Mutating an antibody Fv against a Marivirga IPExxxVDY family protein

Target sequence: MNKQLWQDTFSVDFQLLAISSPLADFQMAWHINEHAKFSLVRAKDHFIELKKGHFLNTSCFQHQTENISIKLLKNKLNESEGPQAFLIPEMKNIDYFLLIQDDTEELEILNVKSTLSKIKNVILVQILDANRLKSVVNLMT

Starting Fv, with VH and VL each numbered sequentially: VH: EVQLVESGGGVVQPGRSLRLSCAASGFDFSDGVMHWVRQAPGRGLEWVAVIYVLIDIIHYVDSVKGRFTISRDNSKNTLYLQMNSLRAEDTAVYFCASQQQQGGSYIDYWGQGTLVTVSS VL: DIQMTQSPSSLSASVGDRVTITCRASQSIVDDLNWYQQKPGKAPNLLIFAADILQSGVPSRFSGSGSGTEFTLTISSLQPEDFAAYYCLQSILTPYTFGQGTRLEIK

Modelled complex:
């Protein structure tokens, strides 16, 4: 077994959608609930650690059941001063990320993409391979 | 009424370049979702490229990546297709097309097309 | 890339006939399947989007059905103006891909 190749491979346990939309976070969550029949509610902000205990946060909406966890995360981080920071800096033109963990395997990512693409003022919904994101650790707790 | 008018087609030799234009009216072009679709003579339709004008996101079919560039000039309501390193298999009628519902995933308005012929 | 396979490639029929054209996707495309009509020398026209929704102004003799990987276009009673080429298009993932087309000809 090639141990270095195995260690360089990172596998995440969620599916990932990128959403481009001018909607505010609470509007995005509301429209997703109406169209996809989720129950996203505002949760504690999502925190990331940049360097040496320096933490930044962004809005998080969450739908949680026994078998399904869905998070809506805003890409622009909350900051008081300085240049705008992003949850995924390599994708600055993305406004939201939707993370889907579905242990039942009944939610199909293409169905979600198709449904969310029908929301007015949603410009584009893209399915991402989270394993190809350099900053994917920022989407994890 | 949405209107799309293509121009710039013609006969060119392999390896040369050609630039197509599409004059658009009847909608807010700056919010537009614009496509190029081609059809070789006597053949079926092939999707070529899309631009989401507002967010500047662009996708191409693999056979044209690195050779074709979709672009626009919002002040002129004009879509462009720059075609470099042309090959015989690029011979087709090129249609400009639009997707009027951003939330929809379908092309609903088409121009009448402009013919590009690549031959020696 | 998602491959779309249309059948039949050509079809001869008479005015008044019921015609069915099928389109099969190499993977699920949900309901993001669109049907176009193209007359010789003209641009395509949208007939049906989202598998079964009729575009405004399209006659009710046209209908669509299907989801996932199998889709059909039905013309319930052919009219003279319906002799044309028909294409399906998947629009769930780029690159968007058309079926190879079906030529519907007068018998």
């Amino acid at each position: 077994m090639n141990k270095q190749l195995w260690q360089d491979t990172f596998s995440v346990d969620f599916q990932l959608l990128a959403i481009s939309s001018p909607l505010a976070d609470f509007q995005m969550a509301w429209h997703i609930n109406e169209h996809a029949k989720f129950s996203l509610v505002r949760a504690k902000d999502h925190f990331i650690e940049l360097k040496k205990g320096h933490f930044l946060n962004t809005s998080c909406f969450q739908h949680q059941t026994e078998n399904i966890s869905i998070k809506l995360l805003k890409n622009k981080l909350n900051e008081s001063e300085g240049p705008q920071a992003f949850l995924i800096p390599e994708m600055k033109n993305i406004d939201y990320f939707l993370l889907i963990q579905d242990d039942t395997e009944e939610l199909e990512i293409l169905n979600v993409k198709s449904t969310l693409s029908k929301i007015k003022n949603v410009i584009l919904v893209q399915i991402l391979d989270a394993n190809r994101l350099k900053s994917v650790v920022n989407l994890m707790t | 009424e949405v209107q799309l008018v293509e121009s710039g087609g013609g006969v060119v030799q392999p390896g040369r370049s050609l630039r197509l234009s599409c004059a658009a009216s009847g909608f807010d072009f700056s919010d537009g979702v614009m496509h190029w679709v081609r059809q070789a003579p006597g053949r079926g339709l092939e999707w070529v490229a899309v631009i989401y004008v507002l967010i500047d996101i662009i996708h191409y079919v693999d056979s044209v990546k690195g050779r074709f560039t979709i672009s626009r000039d919002n002040s002129k309501n004009t879509l462009y297709l720059q075609m470099n390193s042309l090959r015989a298999e690029d011979t087709a009628v090129y249609f400009c097309a639009s997707q009027q519902q951003q939330g929809g995933s379908y092309i609903d308005y088409w121009g009448q097309g402009t013919l590009v012929t690549v031959s020696s | 890339d998602i491959q779309m396979t249309q059948s039949p490639s050509s079809l001869s029929a008479s005015v008044g006939d019921r015609v069915t054209i099928t389109c099969r996707a190499s993977q699920s495309i949900v309901d993001d399947l669109n049907w176009y009509q193209q007359k010789p020398g003209k641009a395509p026209n949208l007939l049906i989007f989202a598998a079964d929704i009729l575009q405004s102004g399209v006659p009710s003799r046209f209908s669509g059905s299907g989801s996932g990987t199998e889709f059909t276009l039905t013309i319930s009673s052919l009219q003279p103006e319906d002799f044309a080429a028909y294409y399906c298009l998947q629009s769930i993932l780029t690159p968007y891909t058309f079926g190879q087309g079906t030529r519907l000809e007068i018998k």

All structures and binding effects here are computed, not measured, and may be mistaken.

1. VH Tyr52, in CDR-H2, rests against target Leu124. With phenylalanine in its place, is predicted binding better or worse than for the starting baseline? Result: Worse. The ring still meets Leu124 and also reaches Gln126, so the contacts do not explain what the hydroxyl contributes.

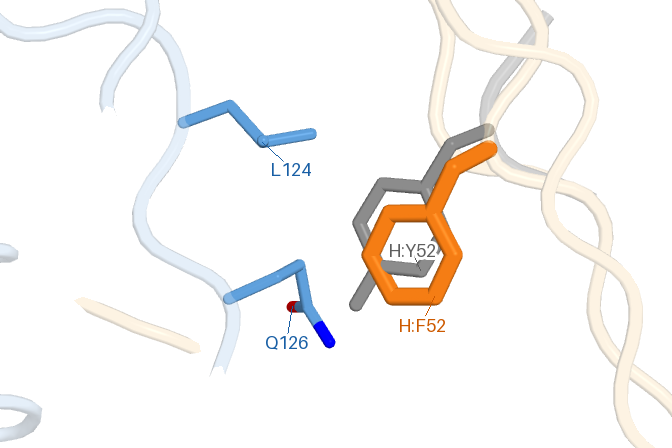
Phenylalanine in place of VH Tyr52 near target Leu124 and Gln126, with the old binder overlaid on the new pose (old side chain gray, new orange, target blue). Throughout, dashed lines are the polar contacts of just the one model drawn; the discussion ignores those that don't recur across predictions.

2. VL Asp31, in CDR-L1, hydrogen-bonds to target Ser114 and forms a salt bridge with Lys118. Would predicted binding suffer with tyrosine in its place? Result: Yes, severely. Tyrosine only leans on Lys118, and neighboring VL Asp32 loses its own bridge to that lysine. A neutral ring probably cannot replace the charge pairing.

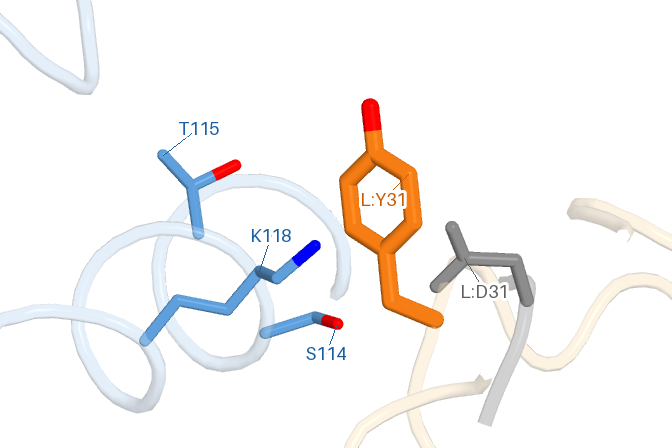
Tyrosine in place of VL Asp31, with target Ser114, Thr115 and Lys118.

3. This variant has valine in place of VH Ile55, glutamine in place of VH Gly103, tryptophan in place of VL Asp31 and tyrosine in place of VL Leu93. On the target, Ile55 covers Ile123 and Leu124, Gly103 grazes Ser117 and Lys118, Asp31 pairs with Lys118, and Leu93 meets Leu110 and Lys113. Does predicted binding go up? Result: No, it falls sharply. No reliable pose emerges, and no single mutation can be blamed.

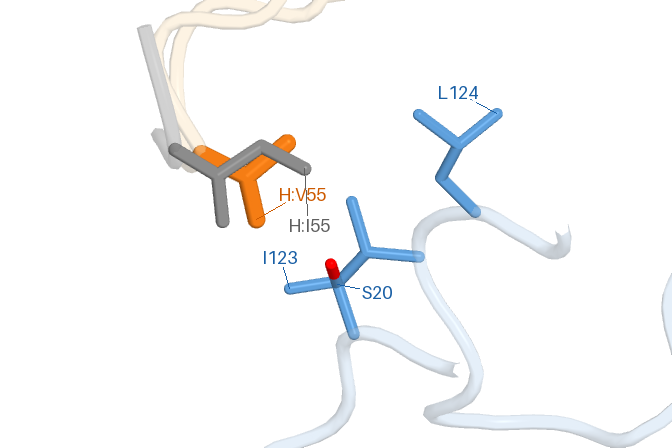
Valine in place of VH Ile55, overlaid on the earlier pose, with target Ser20, Ile123 and Leu124.

4. VH Ser105, in CDR-H3, brushes target Ser117. Should we expect glutamine in its place to leave binding intact or change it? Result: Change it, for the better, and this variant becomes the baseline. Glutamine also brushes target Ile123, while VL Ile92 gains packing against Lys113. The longer reach may help, though the new contact is light.

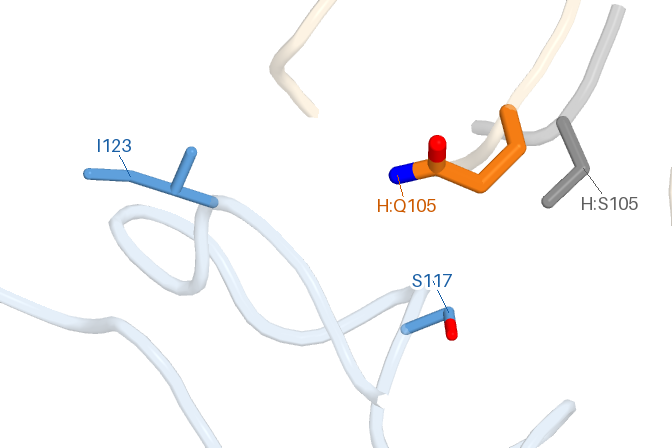
Glutamine in place of VH Ser105, with target Ser117 and Ile123.

5. VL Tyr96, in CDR-L3, makes no lasting target contact. Is phenylalanine in its place predicted to bind better or worse? Result: Neither, so tyrosine stays. Phenylalanine also stays clear of the target, suggesting the hydroxyl matters little here.

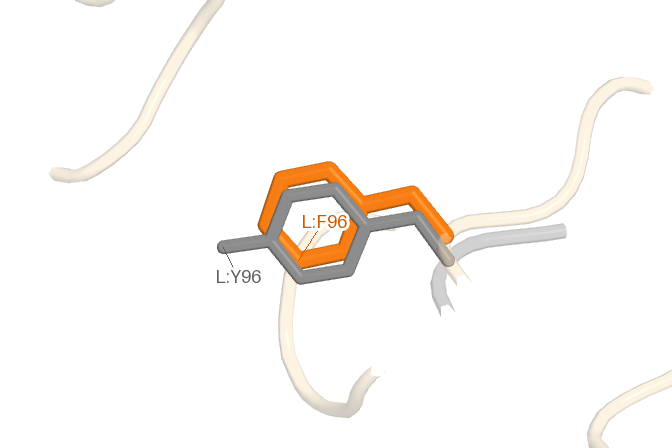
Phenylalanine in place of VL Tyr96, with no target residue close enough to draw.

6. VL Ile92, in CDR-L3, lies against Leu110, Lys113 and Ser114 of a target helix, and has a backbone hydrogen bond with Lys113. Would tyrosine in its place hurt predicted binding? Result: Yes, badly. Tyrosine meets Leu110 and hydrogen-bonds to Asn111, but the Lys113 bond disappears and the pose shifts, taking VH Ile55 off target Ile123. The ring probably fits poorly against this helix.

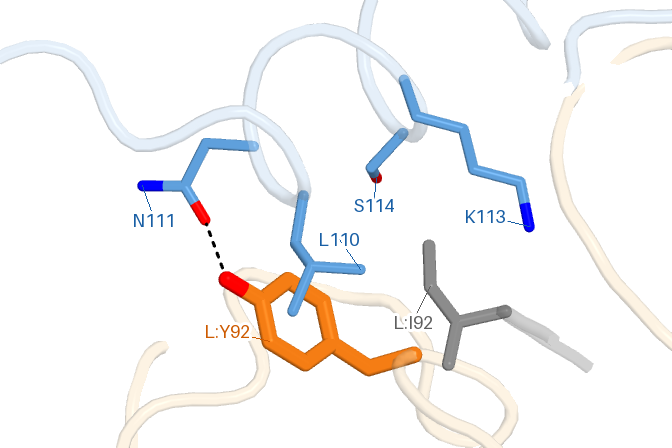
Tyrosine in place of VL Ile92, with target Leu110, Asn111, Lys113 and Ser114.

7. Here threonine stands in place of VH Ile58, arginine in place of VH Gly104, valine in place of VL Ile29 and phenylalanine in place of VL Thr94. Of the old residues, only Gly104 reaches the target, grazing Ser117 and Lys118. Does predicted binding improve? Result: Yes, and all four enter the baseline. Arginine lies against target Lys118 despite their like charges, phenylalanine brushes Leu124, and the other two remain out of contact. VH His59 gains a hydrogen bond to target Gln126, while VL Asp31 loses its Ser114 bond and VL Asp32 its Lys118 bridge. The gain cannot be assigned to one mutation.

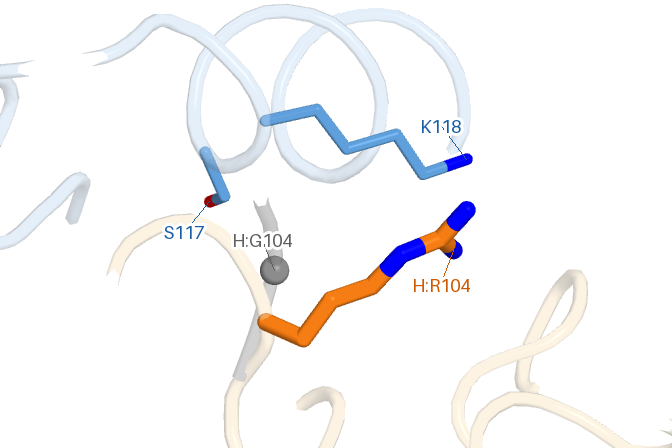
Arginine in place of VH Gly104, with target Ser117 and Lys118.

8. This variant has leucine in place of VH His59, tyrosine in place of VL Val30, serine in place of VL Asp31 and valine in place of VL Phe94. On the target, His59 bonds to Gln126, Val30 covers Leu110, Asn111 and Ser114, Asp31 pairs with Lys118, and Phe94 brushes Leu124. Should we expect binding to change? Result: Yes, for the worse, so the baseline stands. Tyrosine hydrogen-bonds to target Glu108 and VL Asp32 regains Lys118, but serine and valine lose contact and leucine only grazes Gln126. Removing Asp31 may again contribute.

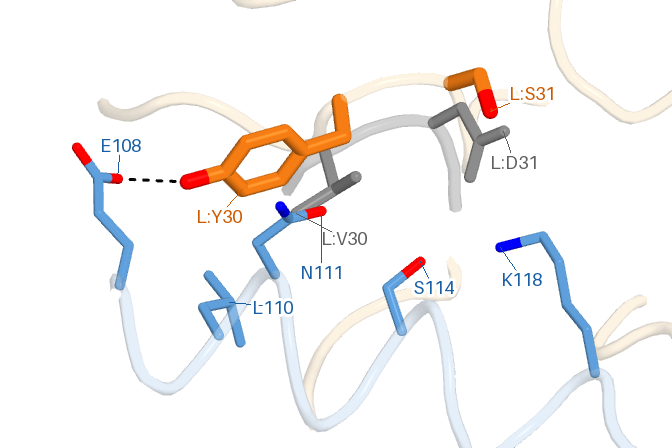
Tyrosine in place of VL Val30 and serine in place of VL Asp31, with target Glu108, Leu110, Asn111, Ser114 and Lys118.

9. VH Ile55, in CDR-H2, covers Ile123 and Leu124 on a target strand and has a backbone hydrogen bond with Asn93. Is threonine in its place predicted to bind better or worse? Result: Worse, so isoleucine stays. Threonine only skims target Ser20, Asn93 and Ile123. It is probably too small and polar for this hydrophobic patch.

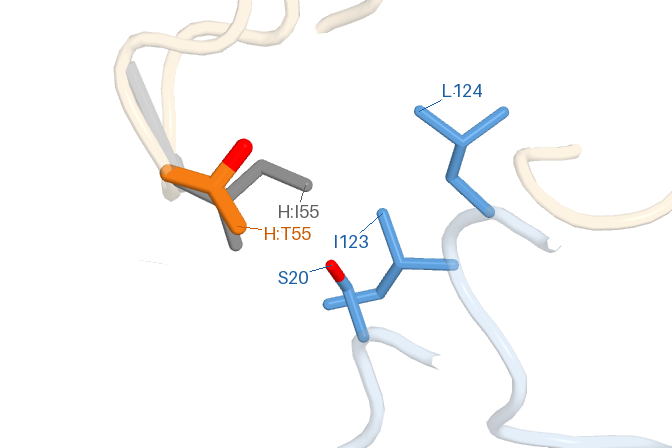
Threonine in place of VH Ile55, with target Ser20, Ile123 and Leu124.

10. Take leucine in place of VH Tyr52, phenylalanine in place of VH Gln105, lysine in place of VL Ser28 and threonine in place of VL Leu93. On the target, Tyr52 covers Ile123 and Leu124, Gln105 grazes Ile123, Ser28 grazes Leu110, and Leu93 meets Leu110 and Lys113. Would predicted binding suffer? Result: Yes, greatly. The pose shifts: leucine meets target Leu124 and Gln126, phenylalanine meets Lys113, lysine pairs with Glu108, and threonine just skims Leu110. The new salt bridge apparently cannot offset the disturbed hydrophobic packing.

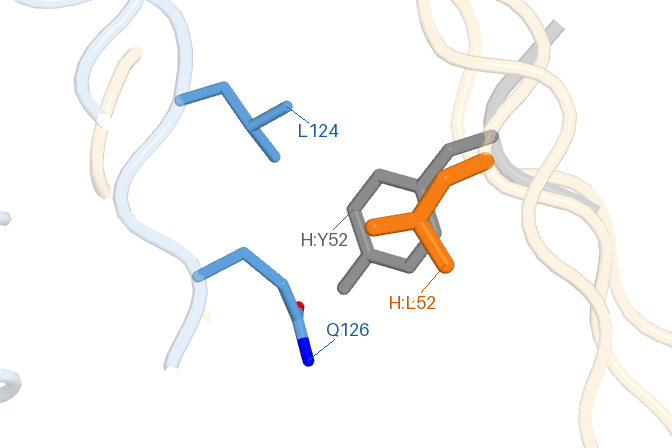
Leucine in place of VH Tyr52 near target Leu124 and Gln126, with the old binder overlaid on the new pose.

11. Consider arginine in place of VH Gly103, histidine in place of VH Arg104, tyrosine in place of VL Asp32 and leucine in place of VL Ile92. On the target, Gly103 grazes Ser117 and Lys118, Arg104 leans on Lys118, Asp32 grazes Ser114, and Ile92 holds Lys113 and Ser114. Does predicted binding rise? Result: No, it drops steeply. The Fv docks differently, with the new residues around target Met91, Gln126, Asp129 and Arg132. Together, the mutations seem incompatible with the original fit.

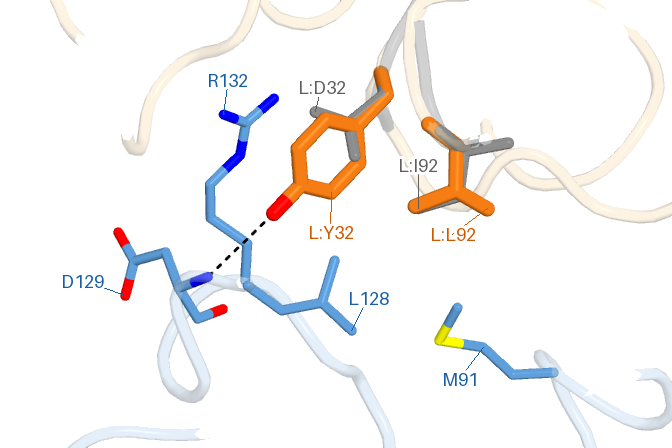
Leucine in place of VL Ile92 and tyrosine in place of VL Asp32 near target Met91, Asp129 and Arg132, with the old binder overlaid on the new pose.

12. This variant has serine in place of VH Gly103, isoleucine in place of VL Gln27, and tyrosines in place of VL Asp32 and Ile92. Ile92 holds target Lys113 and Ser114, while the others lightly touch the same helix. Should we expect binding to stay intact? Result: No, expect a large loss. The pose is too uncertain to interpret, but tyrosine at VL 92 is a suspect, given its effect alone.

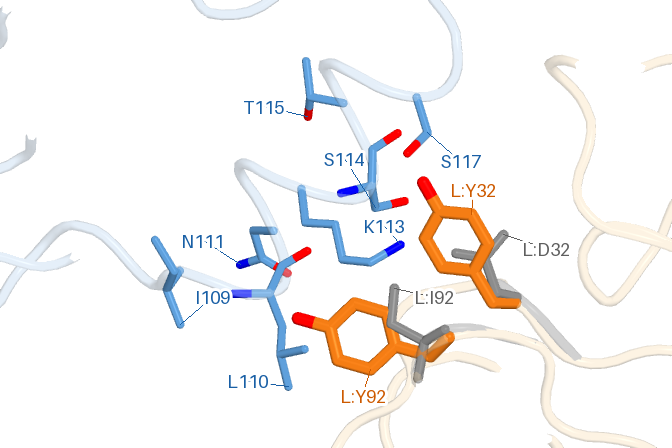
Tyrosines in place of VL Asp32 and Ile92, overlaid on the earlier pose, with target residues including Leu110, Lys113 and Ser114.

13. Within VH, take arginine in place of Leu54, glutamate in place of Asp56, and tyrosines in place of Ile57 and Arg104. On the target, Leu54 grazes Ile123, Asp56 has a backbone bond with Asn93, Ile57 meets Asn93 and Leu124, and Arg104 leans on Lys118. Is predicted binding better or worse? Result: About the same, so none is kept. Arginine still grazes Ile123, glutamate loses contact, Tyr57 meets Leu124 and Gln126, and Tyr104 meets Lys118. VH His59 loses its Gln126 bond while VL Asp31 regains Ser114, so gains and losses may cancel.

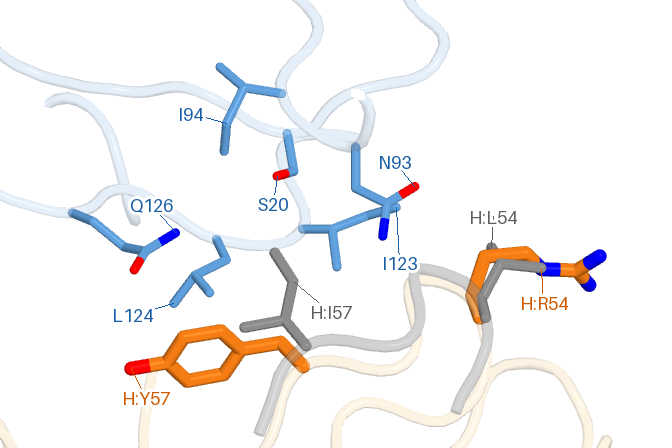
Tyrosine in place of VH Ile57 and arginine in place of VH Leu54, with target residues including Asn93, Ile123, Leu124 and Gln126.

14. VL Gln27, in CDR-L1, skims target Leu110. Would predicted binding suffer with lysine in its place? Result: No, it holds steady, and glutamine stays. Lysine makes no lasting contact, so this edge position probably contributes little.

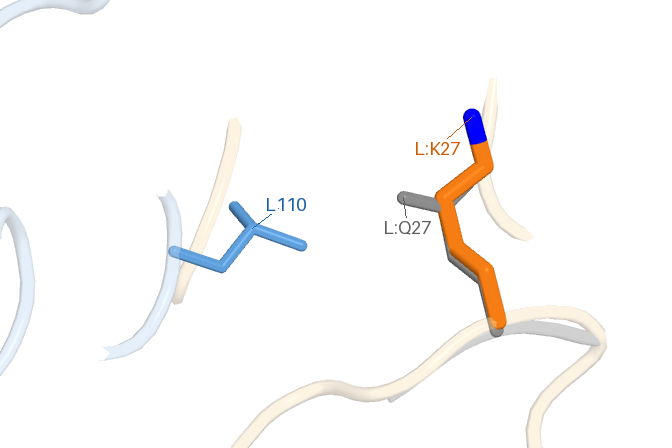
Lysine in place of VL Gln27, with target Leu110.

15. VH Arg104, in CDR-H3, leans on the similarly charged target Lys118. Does leucine in its place raise predicted binding? Result: No, it stays about level, and arginine remains. Leucine only grazes Lys118, and VL Asp31 regains its bond to target Ser114. Relief of repulsion may balance lost packing; either way, arginine seems dispensable.

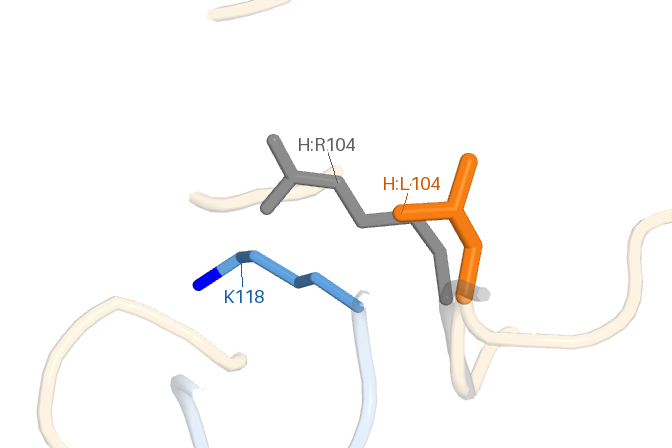
Leucine in place of VH Arg104, with target Lys118.

The best design overall is variant 7, predicted to bind better than the start and with a confidently modelled interface. It carries VH Thr58, Arg104 and Gln105, and VL Val29 and Phe94.

Final Fv: VH: EVQLVESGGGVVQPGRSLRLSCAASGFDFSDGVMHWVRQAPGRGLEWVAVIYVLIDITHYVDSVKGRFTISRDNSKNTLYLQMNSLRAEDTAVYFCASQQQQGRQYIDYWGQGTLVTVSS VL: DIQMTQSPSSLSASVGDRVTITCRASQSVVDDLNWYQQKPGKAPNLLIFAADILQSGVPSRFSGSGSGTEFTLTISSLQPEDFAAYYCLQSILFPYTFGQGTRLEIK

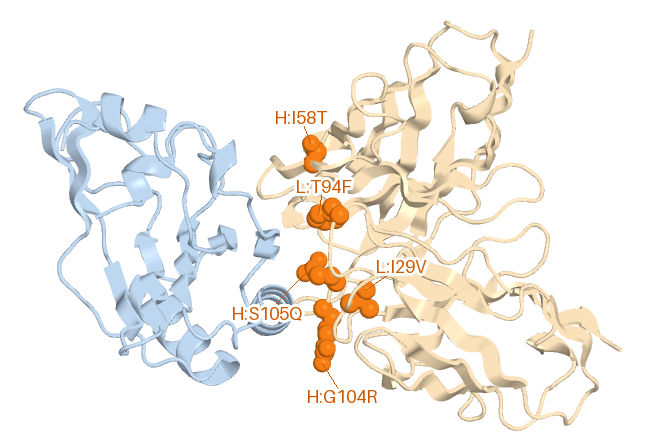
The final complex, target pale blue and binder pale orange, with side chains that differ from the start as orange spheres.

The predictions favor a binder that holds both the target's Ile123–Leu124 strand and its Leu110–Lys118 helix. On the strand, they favor tyrosine at VH 52 and a sizeable hydrophobic side chain at VH 55, supported by VH Ile57. On the helix, they favor isoleucine at VL 92 and an acidic VL 31 facing Lys118. Aliphatic VL Val30 and Leu93 complete that surface, though neither is tested alone.

Glutamine is preferred over serine at VH 105, while VH 104, VL 27 and VL 96 tolerate some change. The predictions argue against aromatic rings at VL 31 or 92, a small polar residue at VH 55, and removing the hydroxyl of VH Tyr52.